Fitting an antibody to a Panagrolaimus F-box protein

A phenylalanine sits on a strand of this F-box domain-containing protein from Panagrolaimus, within reach of both chains of an antibody Fv. Every structure and binding effect here is computed, not measured.

Target: MSNPRTFVRVPLSDFPTDVLKWIKINANPKMLFKLMKCCKYFQDFPEFPFFVVKQFCTIEHWFFETLDGKFLTYKGEQEFEKINKNLWITDILAINGQANIFSSVFPKIAVCEARKLSFSCQKLSFDEFKFLTCSGNVKYLDITKTFINHENGDPVYIDSILKCVPNVEIFKW

Starting antibody: VH: QVQLLESGAELARPGASVKLSCKASGYTSPFAWMQWVRQRPGQGLEWIGAILLVDGYTRYSQKFKGKATLTADTSSSTASMQLSSLASEDSAVYYCARSFHLLDYWGQGTSVTVSS VL: DIQMTQSPSSLSASLGGKVTITCKANQDIRNQLAWYQHKPGKGPRLLIYYASSLQSGISSRFSGSGSGRDYSFSISNLEPEDAATYYCLQAFSYPRTFGGGTKLEIK

Predicted structure:
């Protein structure tokens, strides 16, 4: 039997306690995720607070695709609200199919590194939009029938939106 | 409301290639997959592969690697499947299905007949 | 790859009756299972997703249940239009895999 993931150093069977404590206190979510993928000890890391997904989509069905290619369907907003871990989205975030659900979804998003964002019939604040785009990775943006406003209710103009997505290749509004 | 427009029936000789197309209309999204399934006479459904319309990323059943090649044109919501080196066992009805996750909407099927 | 074992392969039942079809996966698929109806000359039709959730527009005479590796599908109050071949599909991972199918005949 072969191990398909052999490209990373194999750690010692036990880390020194000081090293483990430092990692728990200081590792950012990306470092913890990389450690989890590369080292069996960290695969069972009990304090890893994120559900890391390639995609989260509400079109037709609410579902996630995990990084290891598993698909998990949810029966909509009520089951989604029961998820105890915060989301880390690495490729696709699509909030479509039902109007005005963004406010239920956003509080559960801890990290958004998505390359593809799609919102239909949603309302966002500009701060929320900046949070979702801050990685600089967005190449596809669809905000059709979606309103992005400042907290005071004033509209955000398209040039401000485009500044948030400097690498966008496809933009629909 | 989603409709899938499939290319017509094909008759081919052994060793030839054919290209089937499937165009989605109605609600479309580049985040959709076009998935392909076949059914040989008297047999069940076999999953062939899937292509993501937004960037052309593909997944294949191991059985169909080298047999099937999937491509997509995002601007027209059209996916194509080329079947190469056709043999009699490739005679079947081929379906496309539009999905975000599940195969929700299916075409009516395209018949491919391989005869000498 | 996930293997799906569907039984029975064929089945005959009377109008107004009830039938039950089963699928067993070779690993836990966490309810990511769908049921399809397939009639000759038409594309398959999605009936049940997430093991037990009824697709929009589908009669409540169709139902599904199960978890883990073991799943069931039932049709109650059989009608002539229910004559078809039925397939389970695991949607937990790629490659997607179908069960072998169950041909239902109505007497």
């Amino acid at each position: 039997m072969s191990n398909p993931r052999t490209f990373v150093r194999v750690p010692l069977s036990d880390f020194p306690t000081d090293v483990l404590k430092w990692i728990k206190i200081n590792a950012n979510p990306k470092m913890l995720f990389k450690l989890m993928k590369c080292c069996k000890y960290f695969q069972d890391f009990p304090e890893f607070p994120f559900f890391v997904v390639k995609q989260f989509c509400t079109i037709e069905h609410w579902f996630f695709e995990t990084l290891d290619g598993k698909f998990l369907t949810y029966k909509g907003e009520q089951e989604f609200e029961k998820i105890n871990k915060n989301l880390w989205i690495t490729d696709i975030l699509a909030i479509n199919g039902q109007a005005n659900i963004f406010s239920s979804v956003f509080p559960k998003i801890a990290v958004c590194e998505a390359r593809k964002l799609s919102f239909s019939c949603q309302k966002l604040s500009f701060d929320e939009f900046k949070f979702l785009t801050c990685s600089g990775n967005v190449k596809y943006l669809d905000i059709t029938k979606t309103f992005i406003n400042h907290e005071n209710g004033d509209p955000v103009y398209i040039d401000s939106i485009l500044k948030c997505v400097p690498n966008v290749e496809i933009f629909k509004w | 409301q989603v409709q899938l427009l499939e290319s017509g029936a094909e008759l081919a000789r052994p060793g030839a290639s054919v290209k089937l197309s499937c165009k989605a209309s109605g609600y479309t999204s580049p985040f959709a997959w076009m998935q392909w399934v076949r059914q040989r006479p008297g047999q069940g459904l076999e999953w062939i592969g899937a292509i993501l319309l937004v960037d052309g990323y593909t997944r294949y059943s191991q059985k169909f690697k080298g047999k099937a090649t999937l491509t997509a044109d995002t601007s027209s919501s059209t996916a194509s499947m080329q079947l190469s080196s056709l043999a009699s066992e490739d005679s079947a009805v081929y379906y496309c299905a539009r999905s975000f996750h599940l195969l929700d909407y299916w075409g009516q099927g395209t018949s491919v007949t391989v005869s000498s | 790859d996930i293997q799906m074992t569907q039984s029975p392969s064929s089945l005959s039942a009377s109008l107004g009756g009830k039938v039950t079809i089963t699928c067993k996966a070779n690993q836990d698929i966490r309810n990511q299972l769908a049921w399809y109806q397939h009639k000759p000359g038409k594309g398959p039709r999605l009936l049940i997703y997430y093991a037990s959730s009824l697709q929009s527009g589908i009669s409540s005479r169709f139902s599904g249940s199960g978890s883990g590796r073991d799943y069931s599908f039932s049709i109650s109050n059989l009608e002539p239009e229910d004559a078809a071949t039925y397939y389970c599909l695991q949607a937990f991972s790629y490659p997607r895999t179908f069960g072998g199918g169950t041909k239902l005949e109505i007497k």

Numbering is sequential along each chain, and antibody residues are marked heavy or light. That phenylalanine, target Phe71, meets heavy His101 and light Gln32, Phe92 and Tyr94.

What happens with heavy Tyr27Met, light Arg30Tyr and light Ser93Tyr together? The original residues rest against target Ile59, Leu72 and Lys70, respectively.

Prediction: Binding is expected to stay about the same, so the starting antibody remains the running best. Light Tyr93 touches target Gly69 and Lys70, while the other new side chains find no steady partner. Gains and losses may cancel.

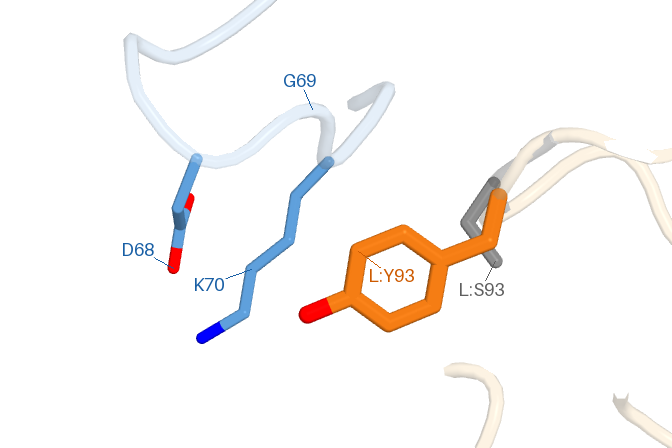
Light Ser93Tyr, with the old side chain gray, the new one orange, and target Asp68, Gly69 and Lys70 blue. Throughout, dashed lines are the polar contacts of just the one model drawn; the text goes by what most predictions agree on, which may be fewer bonds.

How about heavy Ser99Gly, heavy Asp104Ser and light Gln32Glu? In CDR-H3, Ser99 has no steady target contact, while Asp104 hydrogen-bonds to target His61 but lies near negatively charged Glu60. Light Gln32 lies along target Phe71, Leu72 and Thr73, hydrogen-bonding to the threonine.

Prediction: This mutant is expected to be a stronger binder and becomes the running best. Light Glu32 keeps the same contacts, heavy Gly99 adds none, and heavy Ser104 grazes target Glu60. Relief of charge repulsion is a plausible reason, though no mutation can be credited alone.

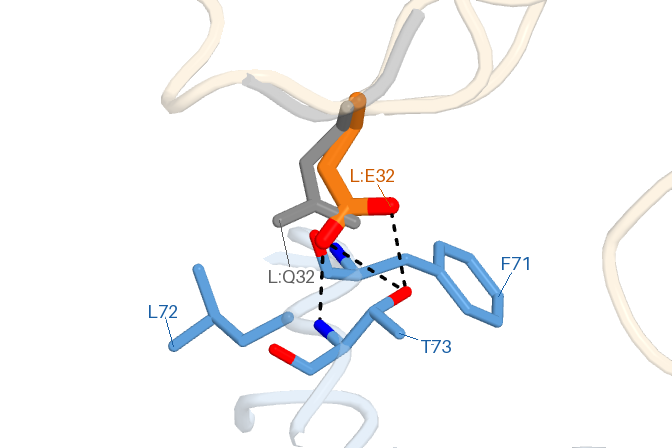
Light Gln32Glu with target Phe71, Leu72 and Thr73.

What does light Arg30Pro do? This CDR-L1 arginine leans on target Leu72.

Prediction: Little change in binding is expected, and the arginine stays. Proline makes no lasting contact, suggesting that the arginine's contact contributes little.

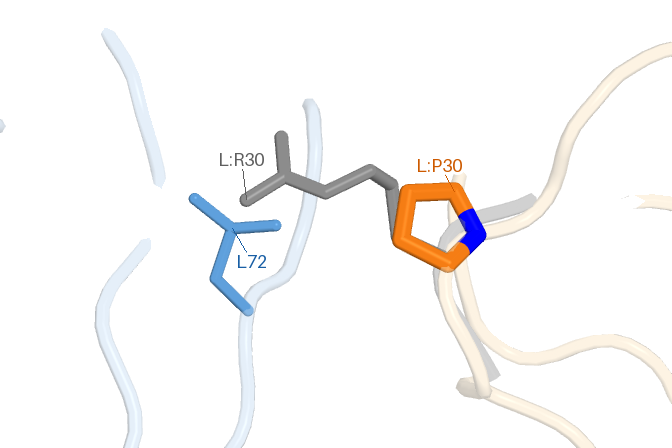
Light Arg30Pro with target Leu72.

And light Phe92Ser, in CDR-L3? The phenylalanine lies against target Lys70 and Leu72, and its backbone hydrogen-bonds to that of target Phe71.

Prediction: The mutation is predicted to diminish binding and is dropped. Serine keeps the backbone bond but loses the packing, and light Arg30 now sits near the like charge of target Lys70. Lost nonpolar surface is a likely cause.

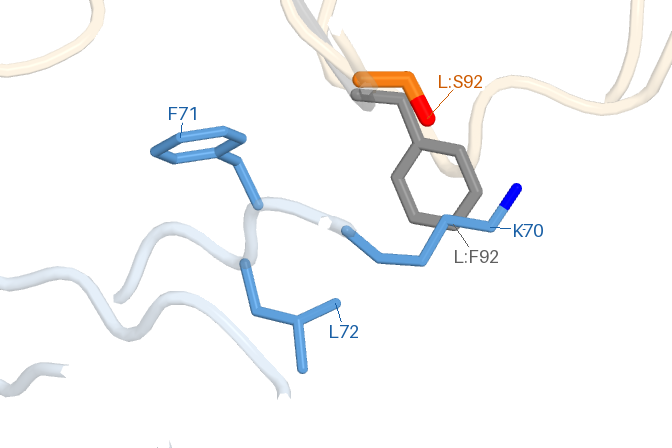
Light Phe92Ser with target Lys70, Phe71 and Leu72.

What comes of lengthening an acid with heavy Asp55Glu? This CDR-H2 aspartate rests against target Lys116 in a salt bridge.

Prediction: The mutant is expected to bind about equally well, so aspartate remains. Glutamate keeps the bridge and adds one to target Arg115, but also approaches target Asp91, whose repulsion may offset the gain.

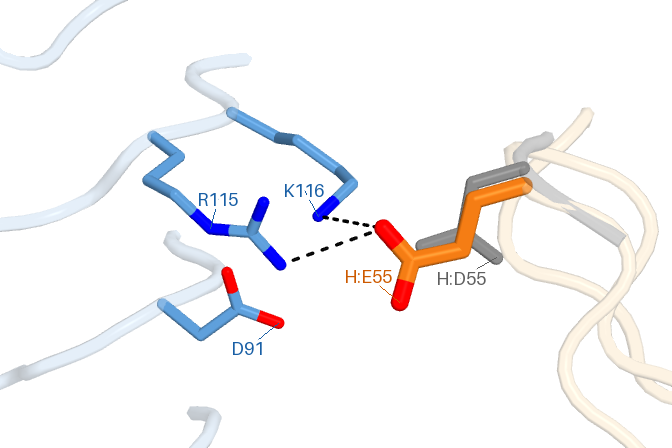
Heavy Asp55Glu with target Asp91, Arg115 and Lys116.

What if heavy Leu102Lys adds a positive charge to CDR-H3? The leucine only brushes target His61.

Prediction: This is expected to hurt binding, and leucine is retained. Lysine skims target Glu60 and His61 without forming a salt bridge, and light Arg96 loses its contact with target Phe71. The charge may be partly shielded from water without gaining a partner.

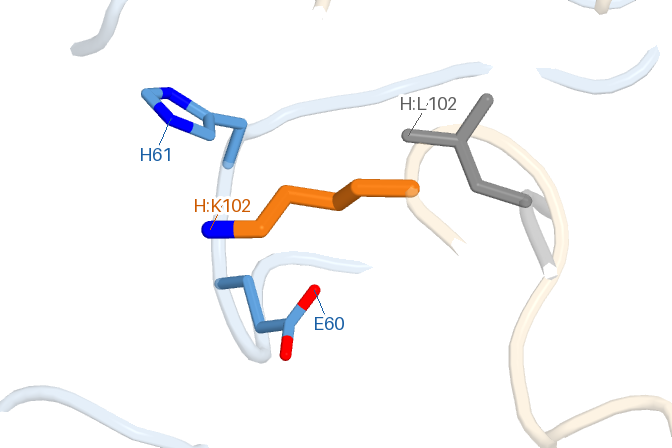
Heavy Leu102Lys with target Glu60 and His61.

Next door, how does heavy His101Phe fare? The histidine nestles against target His61, Phe63 and Phe71 and hydrogen-bonds to Thr73.

Prediction: Binding is predicted to hold roughly level, and histidine stays. The new ring keeps only the contacts with the target phenylalanines, suggesting that aromatic packing matters more here than the hydrogen bond.

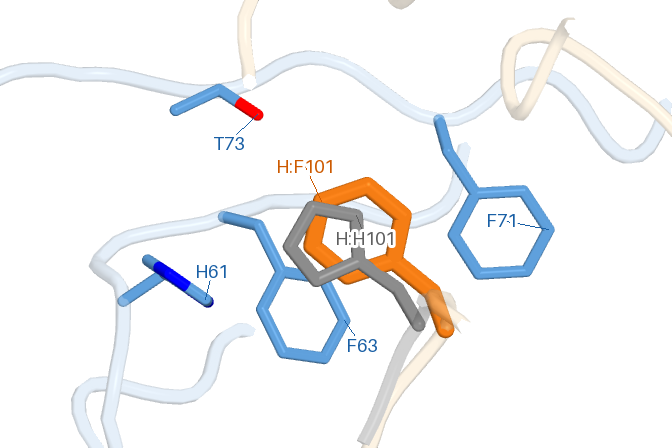
Heavy His101Phe with target His61, Phe63, Phe71 and Thr73.

What about heavy Ser29His, in CDR-H1? The serine scarcely reaches target Ile59.

Prediction: The mutation is predicted to boost binding and joins the running best. Histidine settles against target Ile59 and hydrogen-bonds to Ser118, while heavy Phe31 gains contact with target Ala94 and Leu117. A larger ring with polar nitrogens probably spans a gap that serine cannot.

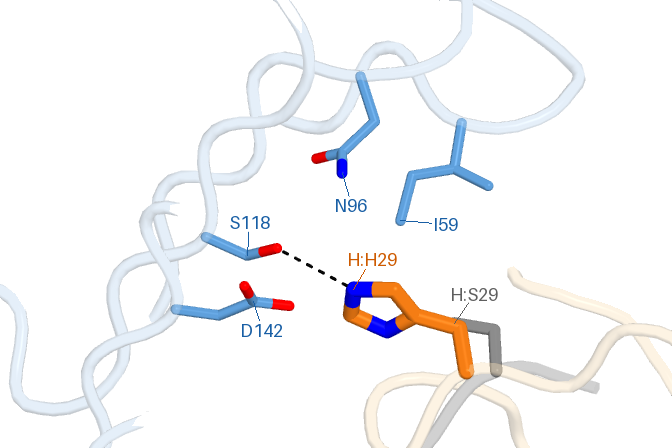
Heavy Ser29His with target Ile59, Asn96, Ser118 and Asp142.

What follows from restoring starting residues with heavy His29Ser, heavy Ser104Asp and light Glu32Gln? Heavy His29 engages target Ile59 and Ser118, heavy Ser104 now hydrogen-bonds to target Glu60, and light Glu32 lies along target Phe71 through Thr73.

Prediction: This mutant is expected to be a weaker binder and is set aside. The histidine's packing and hydrogen bond go, and heavy Asp104 again faces target Glu60, despite regaining its bond to His61. Light Gln32 keeps the same contacts, so the heavy mutations seem the likelier cause, though neither is isolated here.

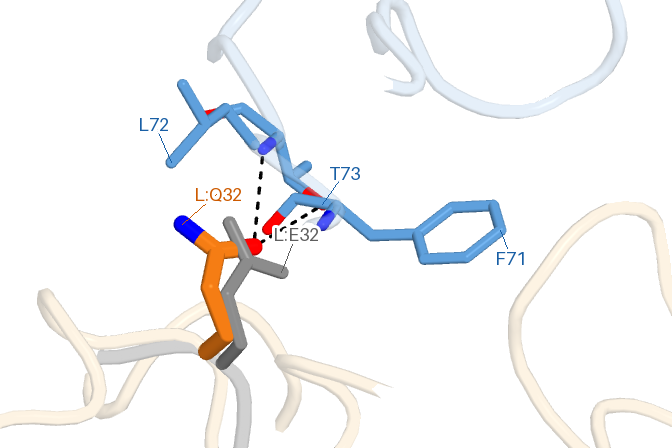
Light Glu32Gln with target Phe71, Leu72 and Thr73.

How does light Ser93Thr play out? This CDR-L3 serine makes glancing contact with target Gly69, Lys70 and Phe71.

Prediction: No real shift in binding is expected, and serine stays. Threonine hydrogen-bonds to the backbone of target Gly69, perhaps merely replacing a bond to water.

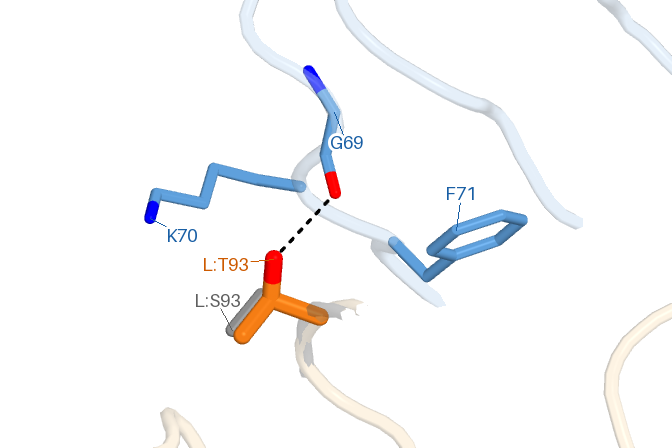
Light Ser93Thr with target Gly69, Lys70 and Phe71.

What does an acid do in CDR-L2, through light Ser53Asp? The serine just grazes target Lys75.

Prediction: Predicted binding is much the same, and the running best stands. Aspartate meets target Lys75 in a salt bridge, but the cost of shedding water may consume the benefit.

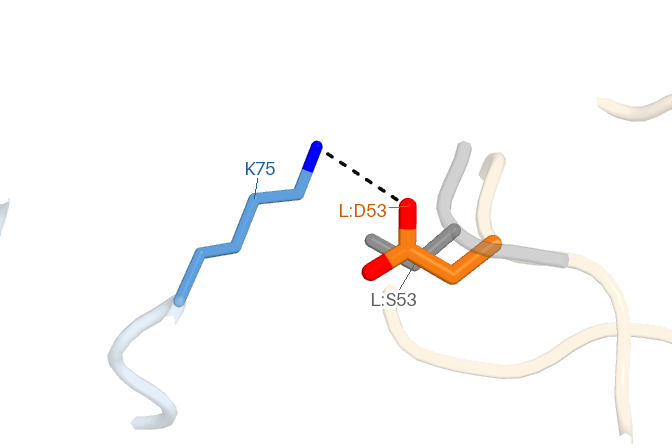
Light Ser53Asp with target Lys75.

Back in CDR-L3, what is the effect of light Phe92Ile? In the running best, the phenylalanine rests on target Lys70 and shares a backbone hydrogen bond with target Phe71.

Prediction: The mutant is expected to be a comparable binder, so phenylalanine remains. Isoleucine preserves both contacts. Taken with the serine result, this suggests that the position needs nonpolar bulk, with or without a ring.

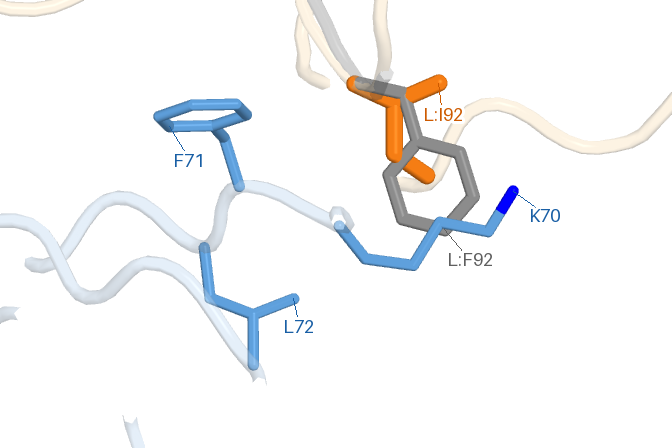
Light Phe92Ile with target Lys70, Phe71 and Leu72.

And light Ser52Asn, in CDR-L2? Like its neighbor, this serine brushes target Lys75.

Prediction: The effect on binding is expected to be about neutral, and the mutation is not kept. Light Asn52 and Ser53 both hydrogen-bond to target Lys75, which may be just as well served by solvent.

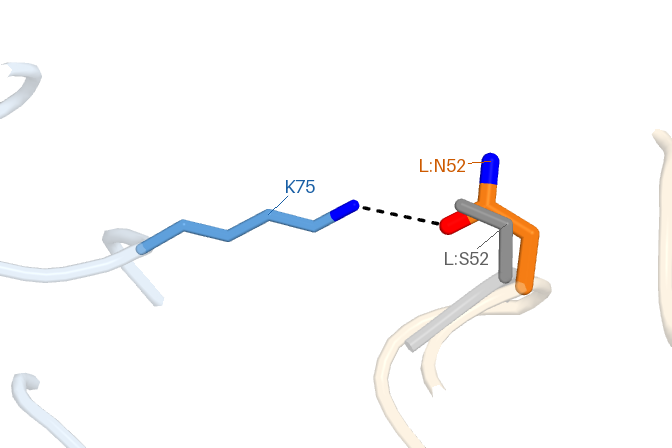
Light Ser52Asn with target Lys75.

What does heavy Pro30Leu do? This CDR-H1 proline sits against target Tyr140.

Prediction: The mutation is expected to help binding and enters the running best. Leucine trades that contact for target Ile170 and Lys172, while heavy Asp55 now touches target Tyr140. The longer nonpolar side chain probably extends the interface onto a strand beyond proline's reach.

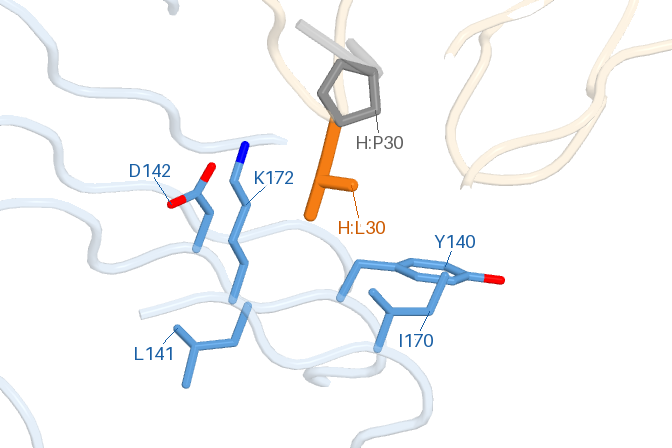
Heavy Pro30Leu with target Tyr140, Leu141, Asp142, Ile170 and Lys172.

The overall best carries heavy Ser29His, Pro30Leu, Ser99Gly and Asp104Ser, plus light Gln32Glu. It is expected to be a far stronger binder than the starting antibody, with a confidently predicted interface.

Final antibody: VH: QVQLLESGAELARPGASVKLSCKASGYTHLFAWMQWVRQRPGQGLEWIGAILLVDGYTRYSQKFKGKATLTADTSSSTASMQLSSLASEDSAVYYCARGFHLLSYWGQGTSVTVSS VL: DIQMTQSPSSLSASLGGKVTITCKANQDIRNELAWYQHKPGKGPRLLIYYASSLQSGISSRFSGSGSGRDYSFSISNLEPEDAATYYCLQAFSYPRTFGGGTKLEIK

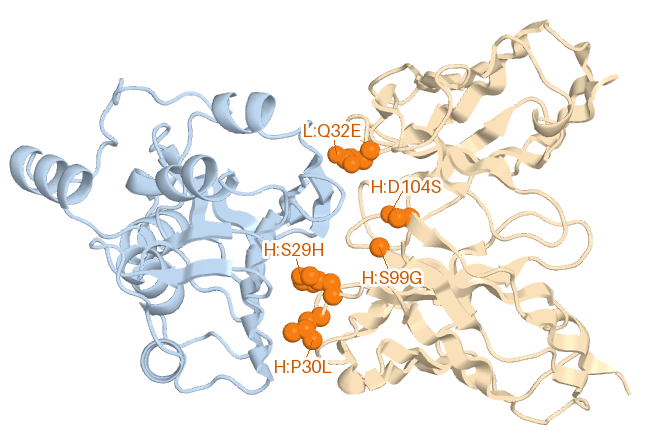
The final complex, with the target pale blue, the antibody pale orange, and the side chains that differ from the start as orange spheres.

For this target, the predictions favor an aromatic center, with heavy Phe100 against target Ile59 and Phe63, histidine or phenylalanine at heavy 101 against target Phe63 and Phe71, and light Tyr94 also on Phe71. Alongside, light Glu32 hydrogen-bonds to target Thr73, and light 92 does best with a bulky nonpolar side chain on target Lys70.

In CDR-H1, they favor a polar ring at heavy 29 linking target Ile59 and Ser118, and a longer nonpolar side chain at heavy 30 reaching target Ile170 and Lys172, while heavy Phe31 covers the patch from target Ile92 to Tyr140. Salt bridges join an acid at heavy 55 to target Lys116, heavy Arg59 to target Glu65, and heavy Arg98 to target Glu60.

The predictions argue against a small polar residue at light 92, lysine at heavy 102 and, less certainly, an acid at heavy 104 beside target Glu60. Extra polar bonds to target Gly69 or Lys75 are expected to add little.